Biochemist: How does an antibody grip a surface where acids and bases sit right beside hydrophobic side chains? That is the problem posed by this site on a MaoC-like dehydratase from Alphaproteobacteria.

The target is: MSKSLFLDDLQVGQQWHGGPIEMTEADIIRFASEYDPQPMHIDSAAAANGRFGGIIASGWHVASVVMRDFVEVAPFGNTPLLGLKIDDLTWRVPVRPGDVLRITREVVDIARSRSKPDRGVLTMRMTVTNQEGAVVMAFTNLIQMPTRPDIDS

The starting Fv is: VH: EVQLVESGGGLVQPGGSLRLSCAASGFTFRKYRMHWVRQAPGKGLEWVASITPSSSYTSYADSVKGRFTISADTSKNTAYLQMNSLRAEDTAVYYCARRSFAEDDGGGEPEIRSYWGQGTLVTVSS VL: DIQMTQSPSSLSASVGDRVTITCRASQSIDTDLAWYQQKPGKAPKLLIYSATTLASGVPSRFSGSRSGTDFTLTISSLQPEDFATYYCQQIDYWNRKYTFGQGTKVEIK

A model of the two together, with the target as the first chain:
């Protein structure tokens, strides 16, 4: 049974690790065929002759697997969260078929609401690395998160 | 334990061909990029080529592009270096290597490790 | 292409000395640089990755630093077992190319 965590349970500098996530060619083509059907993501011959020398994953696919991993790991248990904002999203290195991704999530700020004491804003830095240790994507996520309920009396 | 064992080195005439093998064990071979690195006698290290075995994505140093072909057979957990049109300057000890996160550290902090074989000597001489 | 200039090509030092070895990149490579130690007849050993991160099992007398495109390996107090040749390696993760510096031979005297 996974323990639910609330805003007041967290500390700046606290970390969680996600992955490994294998980025297969089949998954890359499937995601991009639906959501980002540029030739460099779906057409092996066109991609081989293009800038990247082969198929690469859509940046949005990489972002999506980070969200899937977060839901599966459930670092805060069942605590309801509301995504507010993504800042400084950077795709730094192409993700290629066969790459294995790992994720580091770090709390960088915790701000309680002045007007609504039952919630606040959690700021997290997400860093995604491949099997060689390269940062392939990074971003900052601002999340509305409840404080621990005080209703047992 | 991760092990990399090179084989296939030997004496070859200029213009000849030779195929090197790197037998890998102790990890999921298909998931990690494999490298060939060479060192001429008394000289420094030179990266030669690399491959992601599961996708066959390859890269080459300019000094060998067009003459050398790296490949991998995931059913045999083996990387290969096909060396054609060999020249005297290709004389070197050839290492295979893996530089990556450890596959399984029991959930500990991720860290980069480097694994190397013992090397195999290629001599290109008349 | 990015050129790496490693210096010096060799040096002599006494046990206990502070030793520094430098690699300069011809353009920015962020922190994508590693340092290796190689003893005669042996395969190289990773010392430092991502410019400053000490590899597991490497003594704390080894450190890496970066100032712009200049990267430095430092041995704070040279030990007899540190007699070796040291290489930097630039990692081009975009093109998956991996270029070694020419090496620095450290001789104990």
């Amino acid at each position: 049974m996974s323990k639910s965590l609330f805003l007041d349970d967290l500390q700046v500098g606290q970390q969680w690790h996600g992955g490994p996530i294998e980025m297969t060619e089949a998954d890359i083509i499937r995601f991009a065929s639906e959501y980002d059907p540029q030739p460099m993501h779906i057409d092996s011959a066109a991609a081989a002759n293009g800038r990247f020398g082969g198929i690469i994953a859509s940046g949005w696919h990489v972002a999506s697997v980070v969200m899937r991993d977060f839901v599966e790991v459930a670092p805060f248990g069942n605590t309801p969260l509301l995504g507010l904002k993504i800042d400084d999203l950077t795709w730094r290195v192409p993700v290629r078929p066969g790459d294995v991704l790992r994720i580091t999530r770090e709390v960088v700020d915790i701000a309680r609401s002045r007007s609504k004491p039952d919630r606040g804003v959690l700021t997290m830095r997400m860093t995604v690395t491949n099997q060689e240790g390269a940062v392939v994507m990074a971003f900052t996520n601002l999340i509305q998160m409840p404080t621990r309920p005080d209703i047992d009396s | 334990e991760v092990q990399l064992v090179e084989s296939g080195g030997g004496l070859v005439q200029p213009g000849g061909s030779l195929r090197l093998s790197c037998a890998a064990s102790g990890f999921t071979f298909r998931k990690y990029r494999m490298h060939w690195v060479r060192q001429a006698p008394g000289k420094g290290l030179e990266w030669v080529a690399s491959i992601t075995p599961s996708s066959s994505y390859t890269s080459y140093a300019d000094s060998v592009k067009g003459r050398f072909t790296i490949s991998a057979d995931t059913s045999k957990n083996t990387a290969y270096l096909q060396m054609n049109s060999l020249r005297a300057e290709d004389t070197a000890v050839y290492y295979c290597a893996r530089r990556s996160f450890a596959e399984d550290d029991g959930g500990g902090e991720p860290e980069i490790r480097s694994y190397w074989g013992q090397g195999t000597l290629v001599t290109v001489s008349s | 292409d990015i050129q790496m200039t490693q210096s010096p090509s060799s040096l002599s030092a006494s046990v206990g000395d502070r030793v520094t070895i430098t690699c300069r990149a011809s353009q920015s490579i962020d922190t994508d640089l590693a340092w290796y130690q190689q003893k005669p007849g042996k395969a190289p050993k990773l010392l430092i990755y991502s410019a400053t991160t000490l590899a597991s099992g490497v003594p704390s007398r080894f450190s890496g630093s970066r100032s712009g495109t200049d990267f430095t390996l430092t041995i704070s107090s040279l030990q007899p077992e540190d007699f070796a040749t040291y290489y930097c390696q630039q990692i081009d993760y975009w093109n998956r190319k991996y270029t070694f510096g020419q090496g620095t031979k450290v001789e104990i005297k």

Structural biologist: It has to cover the nonpolar patches without leaving buried charges unpaired. All the structures here are computed, and each swap's effect is inferred from a model's assessment of the interface, with nothing measured. Numbering runs sequentially along each chain.

Biochemist: Start with VH Arg33 to Lys, in CDR-H1. The arginine lies against target Glu132.

Structural biologist: That is predicted to diminish binding, and no reliable pose emerges. Lysine keeps the charge, so the arginine's reach or flat guanidinium group may be what counts.

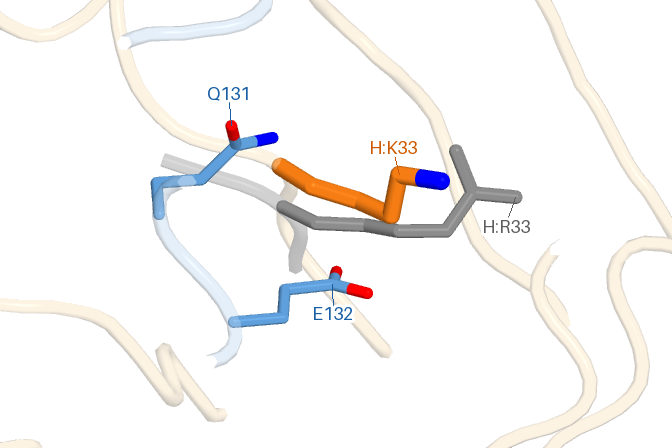
VH Arg33 to Lys near target Gln131 and Glu132, with the old side chain gray, the new one orange and target residues blue. These views use one predicted model apiece and draw its polar contacts as dashes; the description keeps to bonds found in a majority of the models.

Biochemist: What about VL Tyr98 to Phe? This CDR-L3 tyrosine rests on target Glu132 and hydrogen-bonds to it.

Structural biologist: It comes out behind in the prediction, with an uncertain pose. Only the hydroxyl is removed, which suggests that its bond to the carboxylate matters.

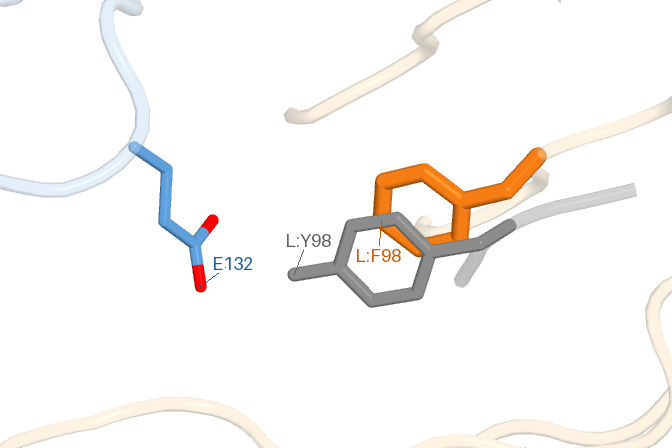
VL Tyr98 to Phe beside target Glu132.

Biochemist: And VH Tyr57 to His, where the CDR-H2 ring packs against target Arg96?

Structural biologist: That design is less likely to bind, by the model, which cannot place it with confidence. Histidine's smaller ring is probably a poorer partner for an arginine.

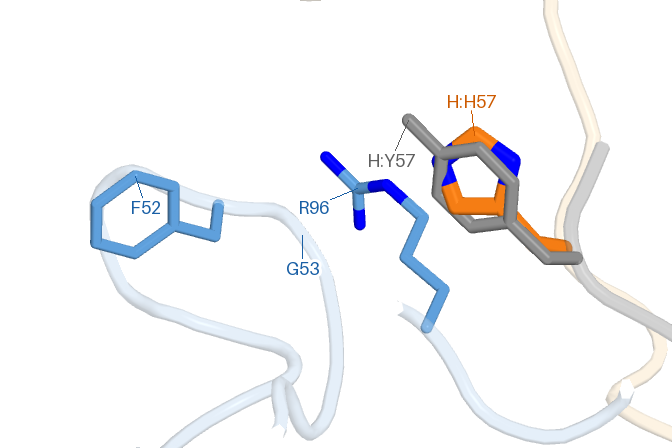
VH Tyr57 to His with target Phe52, Gly53 and Arg96.

Biochemist: In the same loop, VH Ser54 only grazes target Gly98. How does Ser54 to Gly fare?

Structural biologist: It is predicted to be damaging, and the pose is unresolved. So faint a contact doesn't explain that, though glycine might loosen the loop.

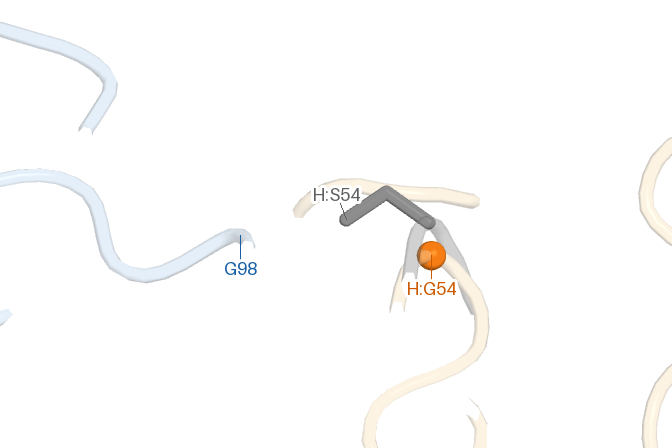
VH Ser54 to Gly near target Gly98.

Biochemist: Take VH Ala102 to Tyr together with VL Asp30 to Ile. The alanine's backbone, in CDR-H3, hydrogen-bonds to target Arg102, and the CDR-L1 aspartate brushes target Arg92.

Structural biologist: The pair falls behind in the prediction and gives no dependable pose. Tyrosine could crowd the site, or the acid could be missed, but neither swap can be singled out.

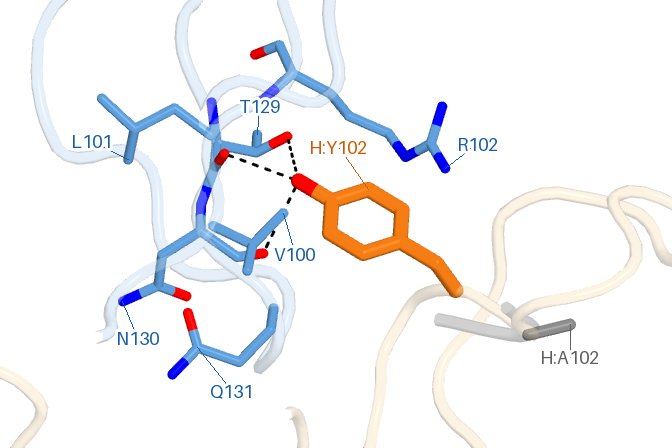
VH Ala102 to Tyr among target Val100, Leu101, Arg102, Thr129, Asn130 and Gln131.

Biochemist: What of VL Asn95 to Phe, in CDR-L3? The asparagine has no consistent contact with the target.

Structural biologist: It is predicted to boost binding, making this the best design so far. The new ring packs against target Phe52, although VL Tyr98 stops packing on target Glu132. The gain plausibly comes from burying two aromatic surfaces together.

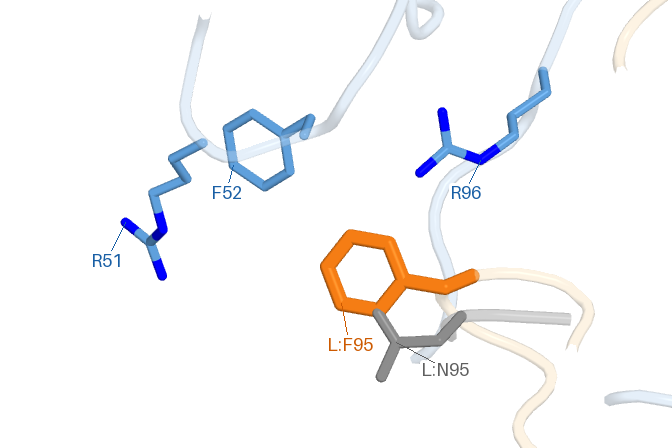
VL Asn95 to Phe with target Arg51, Phe52 and Arg96.

Biochemist: Keeping that phenylalanine, what happens with VH Ser100 to Arg? This CDR-H3 serine just skims target Gln131.

Structural biologist: The design is far less likely to bind, by the model, and has no trustworthy pose. Losing that light contact hardly explains it; there may be little room for a long side chain.

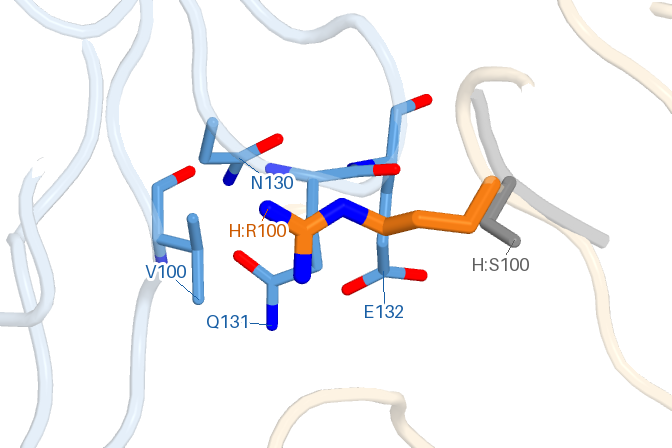
VH Ser100 to Arg, laid onto the earlier design's pose, with target Val100, Asn130, Gln131 and Glu132.

Biochemist: Consider VL Tyr93 to Glu, in CDR-L3. The tyrosine lies against target Val93, Glu132 and Ala134, and hydrogen-bonds to that glutamate's backbone.

Structural biologist: The prediction puts it far behind, without a settled pose. The swap presumably sacrifices the ring's fit while setting one acid beside another.

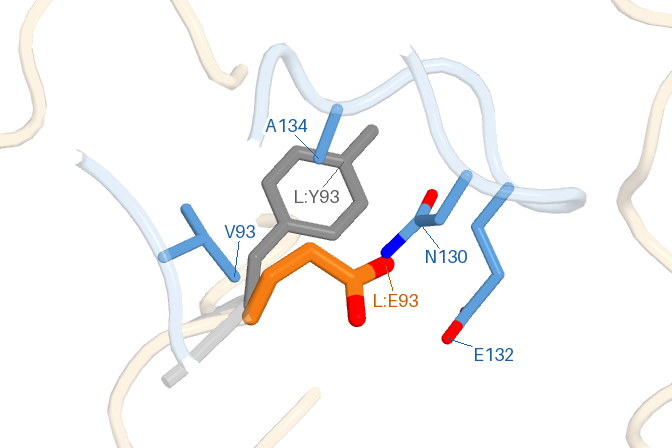
VL Tyr93 to Glu, laid onto the earlier design's pose, with target Val93, Asn130, Glu132 and Ala134.

Biochemist: And VH Arg30 to Asp? That CDR-H1 arginine forms a salt bridge with target Glu22.

Structural biologist: Predicted binding diminishes sharply, and the model finds no convincing arrangement. Reversing the charge probably turns attraction into repulsion.

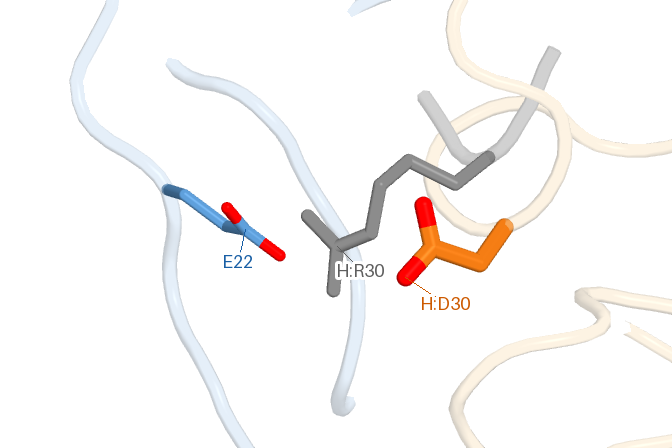
VH Arg30 to Asp near target Glu22.

Biochemist: How about VH Arg99 to Val with VH Ser100 to Ile? In the best design so far, they lightly touch target Glu132 and Gln131, respectively.

Structural biologist: Together they are predicted to be very damaging, leaving the pose in doubt. A positive charge near the target's acid disappears, and two branched side chains could distort the base of CDR-H3. Crowding at VH position 100 would fit the earlier arginine result too, but the effects can't be separated.

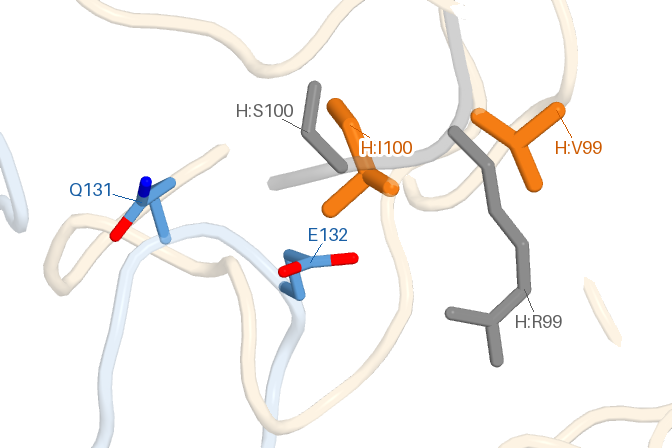
VH Arg99 to Val and Ser100 to Ile, laid onto the earlier design's pose, with target Gln131 and Glu132.

Biochemist: What does VL Arg96 to Ser do? This CDR-L3 arginine makes salt bridges with target Asp99 and Glu132 and hydrogen-bonds to the backbone of target Pro94. It also presses against target Arg96, a like charge.

Structural biologist: It comes out behind in the prediction. Serine keeps only a glancing contact with target Arg96, and VL Phe95 loses its packing on target Phe52. The bonds lost apparently outweigh any repulsion relieved.

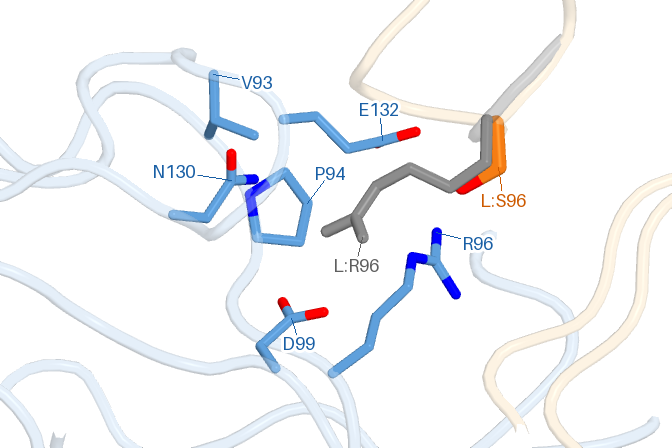
VL Arg96 to Ser with target Val93, Pro94, Arg96, Asp99, Asn130 and Glu132.

Biochemist: Back in CDR-H1, VH Lys31 rests on target Val100. What about Lys31 to Tyr?

Structural biologist: That design is more likely to bind, by the model, and becomes the best so far. Tyrosine covers target Pro20 as well as Val100, and a ring probably suits this nonpolar patch better than a flexible, charged chain. Elsewhere, VL Tyr93 loses its hydrogen bond to the backbone of target Glu132.

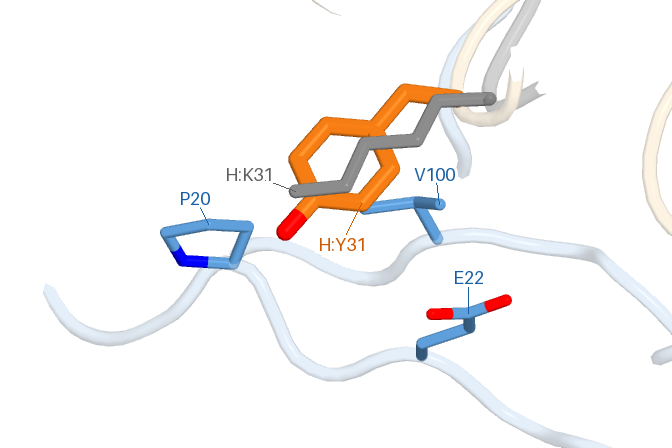
VH Lys31 to Tyr with target Pro20, Glu22 and Val100.

Biochemist: With that carried forward, take VL Tyr93 to Trp. The tyrosine still packs against target Val93, Glu132 and Ala134.

Structural biologist: A large loss of binding is predicted, with no clear pose. Tryptophan may be too bulky. Taken with the glutamate result, this suggests a niche suited to tyrosine's size and shape.

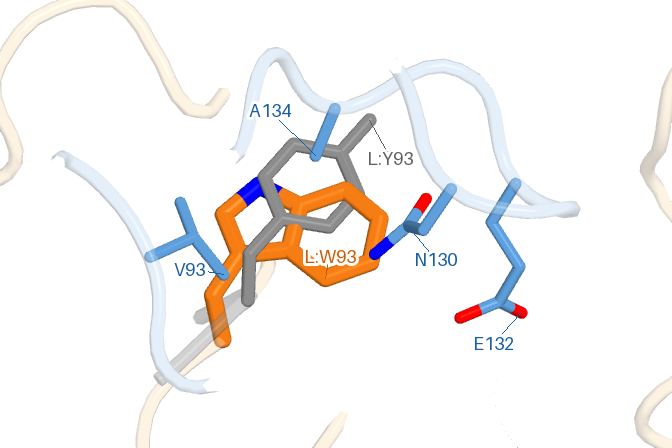
VL Tyr93 to Trp with target Val93, Asn130, Glu132 and Ala134.

Biochemist: And VL Arg96 to Gln? The arginine still pairs with target Asp99 and Glu132 and contacts target Pro94 and Arg96.

Structural biologist: This lands far behind in the prediction, and its placement is unreliable. Like serine, glutamine can hydrogen-bond but cannot form salt bridges, so the two acids seem to want a positive charge. The contacts don't explain why the drop is steeper here.

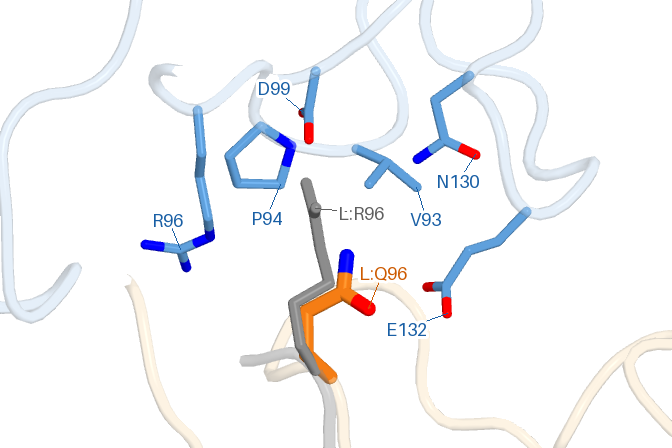
VL Arg96 to Gln with target Val93, Pro94, Arg96, Asp99, Asn130 and Glu132.

Biochemist: What about VH Phe101 to Trp, in CDR-H3? The phenylalanine packs against target Arg102, Thr129, Asn130, Gln131 and Gly133, with a backbone-to-backbone hydrogen bond to Gln131.

Structural biologist: It is predicted to be advantageous, giving a new best design so far. Tryptophan keeps that bond and the packing on target Arg102, Asn130 and Gln131, while trading Thr129 and Gly133 for Val100 and Leu101. The broader ring may benefit from reaching that more hydrophobic stretch of strand. VH Tyr31 also gains a backbone hydrogen bond to target Gln131.

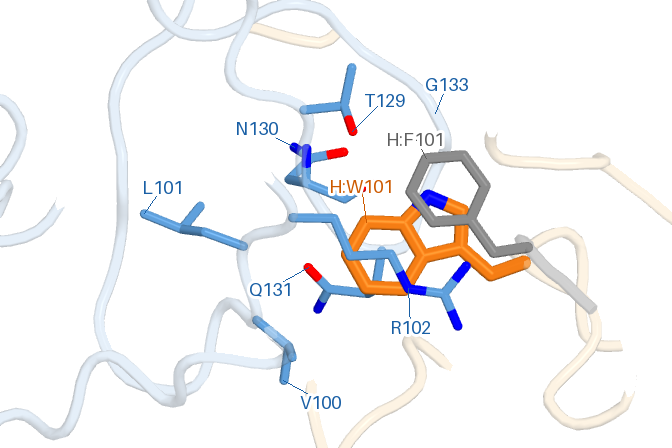
VH Phe101 to Trp among target Val100, Leu101, Arg102, Thr129, Asn130, Gln131 and Gly133.

Biochemist: On that design, consider VH Glu109 to Pro with VL Trp94 to Val. The CDR-H3 glutamate brushes target Gln15, His17 and Thr104. The CDR-L3 tryptophan packs on target Phe52 and Pro94, and its backbone hydrogen-bonds to target Arg96.

Structural biologist: The pair comes out ahead in the prediction, and both swaps stay. Proline settles against target His17 and may stiffen its loop, while valine keeps the tryptophan's contacts with less bulk. Either or both could account for the gain.

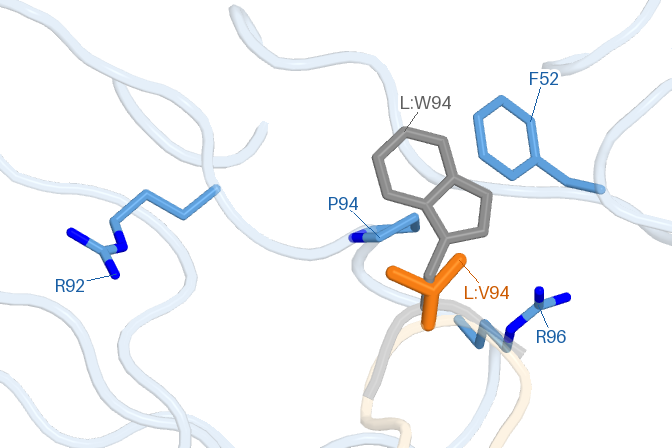
VL Trp94 to Val with target Phe52, Arg92, Pro94 and Arg96.

Biochemist: Which design is best overall?

Structural biologist: That one, with VH Tyr31, Trp101 and Pro109 and VL Val94 and Phe95. It is far more likely to bind than the starting Fv, by the model, and its interface is confidently predicted.

Its sequence is: VH: EVQLVESGGGLVQPGGSLRLSCAASGFTFRYYRMHWVRQAPGKGLEWVASITPSSSYTSYADSVKGRFTISADTSKNTAYLQMNSLRAEDTAVYYCARRSWAEDDGGGPPEIRSYWGQGTLVTVSS VL: DIQMTQSPSSLSASVGDRVTITCRASQSIDTDLAWYQQKPGKAPKLLIYSATTLASGVPSRFSGSRSGTDFTLTISSLQPEDFATYYCQQIDYVFRKYTFGQGTKVEIK

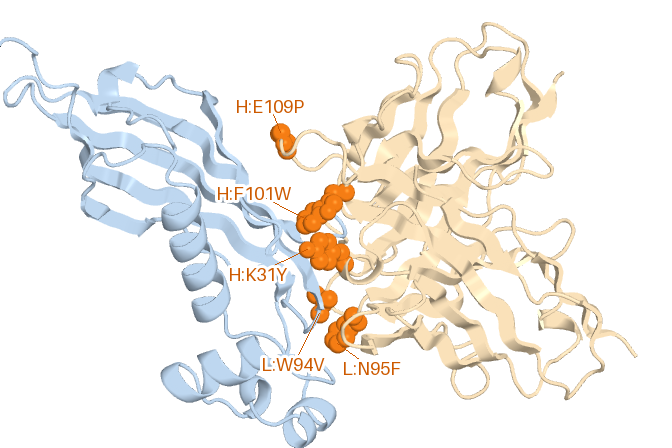
The final complex, with the target pale blue, the binder pale orange and side chains that differ from the start as orange spheres.

Biochemist: So what does this target want from a binder?

Structural biologist: The predictions favor specific polar partners for its acids: VL Arg96 for target Asp99 and Glu132, VH Arg33 and the hydroxyl of VL Tyr98 for that same glutamate, and VH Arg30 for target Glu22.

Around these, they favor fitted rings: VH Tyr31 over target Pro20 and Val100, VH Trp101 along target Val100 to Arg102, VH Tyr57 against target Arg96, VL Phe95 on target Phe52, and VL Tyr93 between target Val93 and Ala134. A smaller hydrophobe appears sufficient at VL position 94, at least alongside VH Pro109. In the final model, CDR-H3 also engages target Arg102 through a salt bridge from VH Asp105 and packing by VH Pro110, though neither position was varied.

The predictions argue against neutralizing or reversing the arginines that form salt bridges, putting an acid or a larger ring at VL position 93, adding bulk at VH Ser100, or using glycine at VH position 54. Even conservative swaps at the contacts with target Glu132 are predicted to cost binding.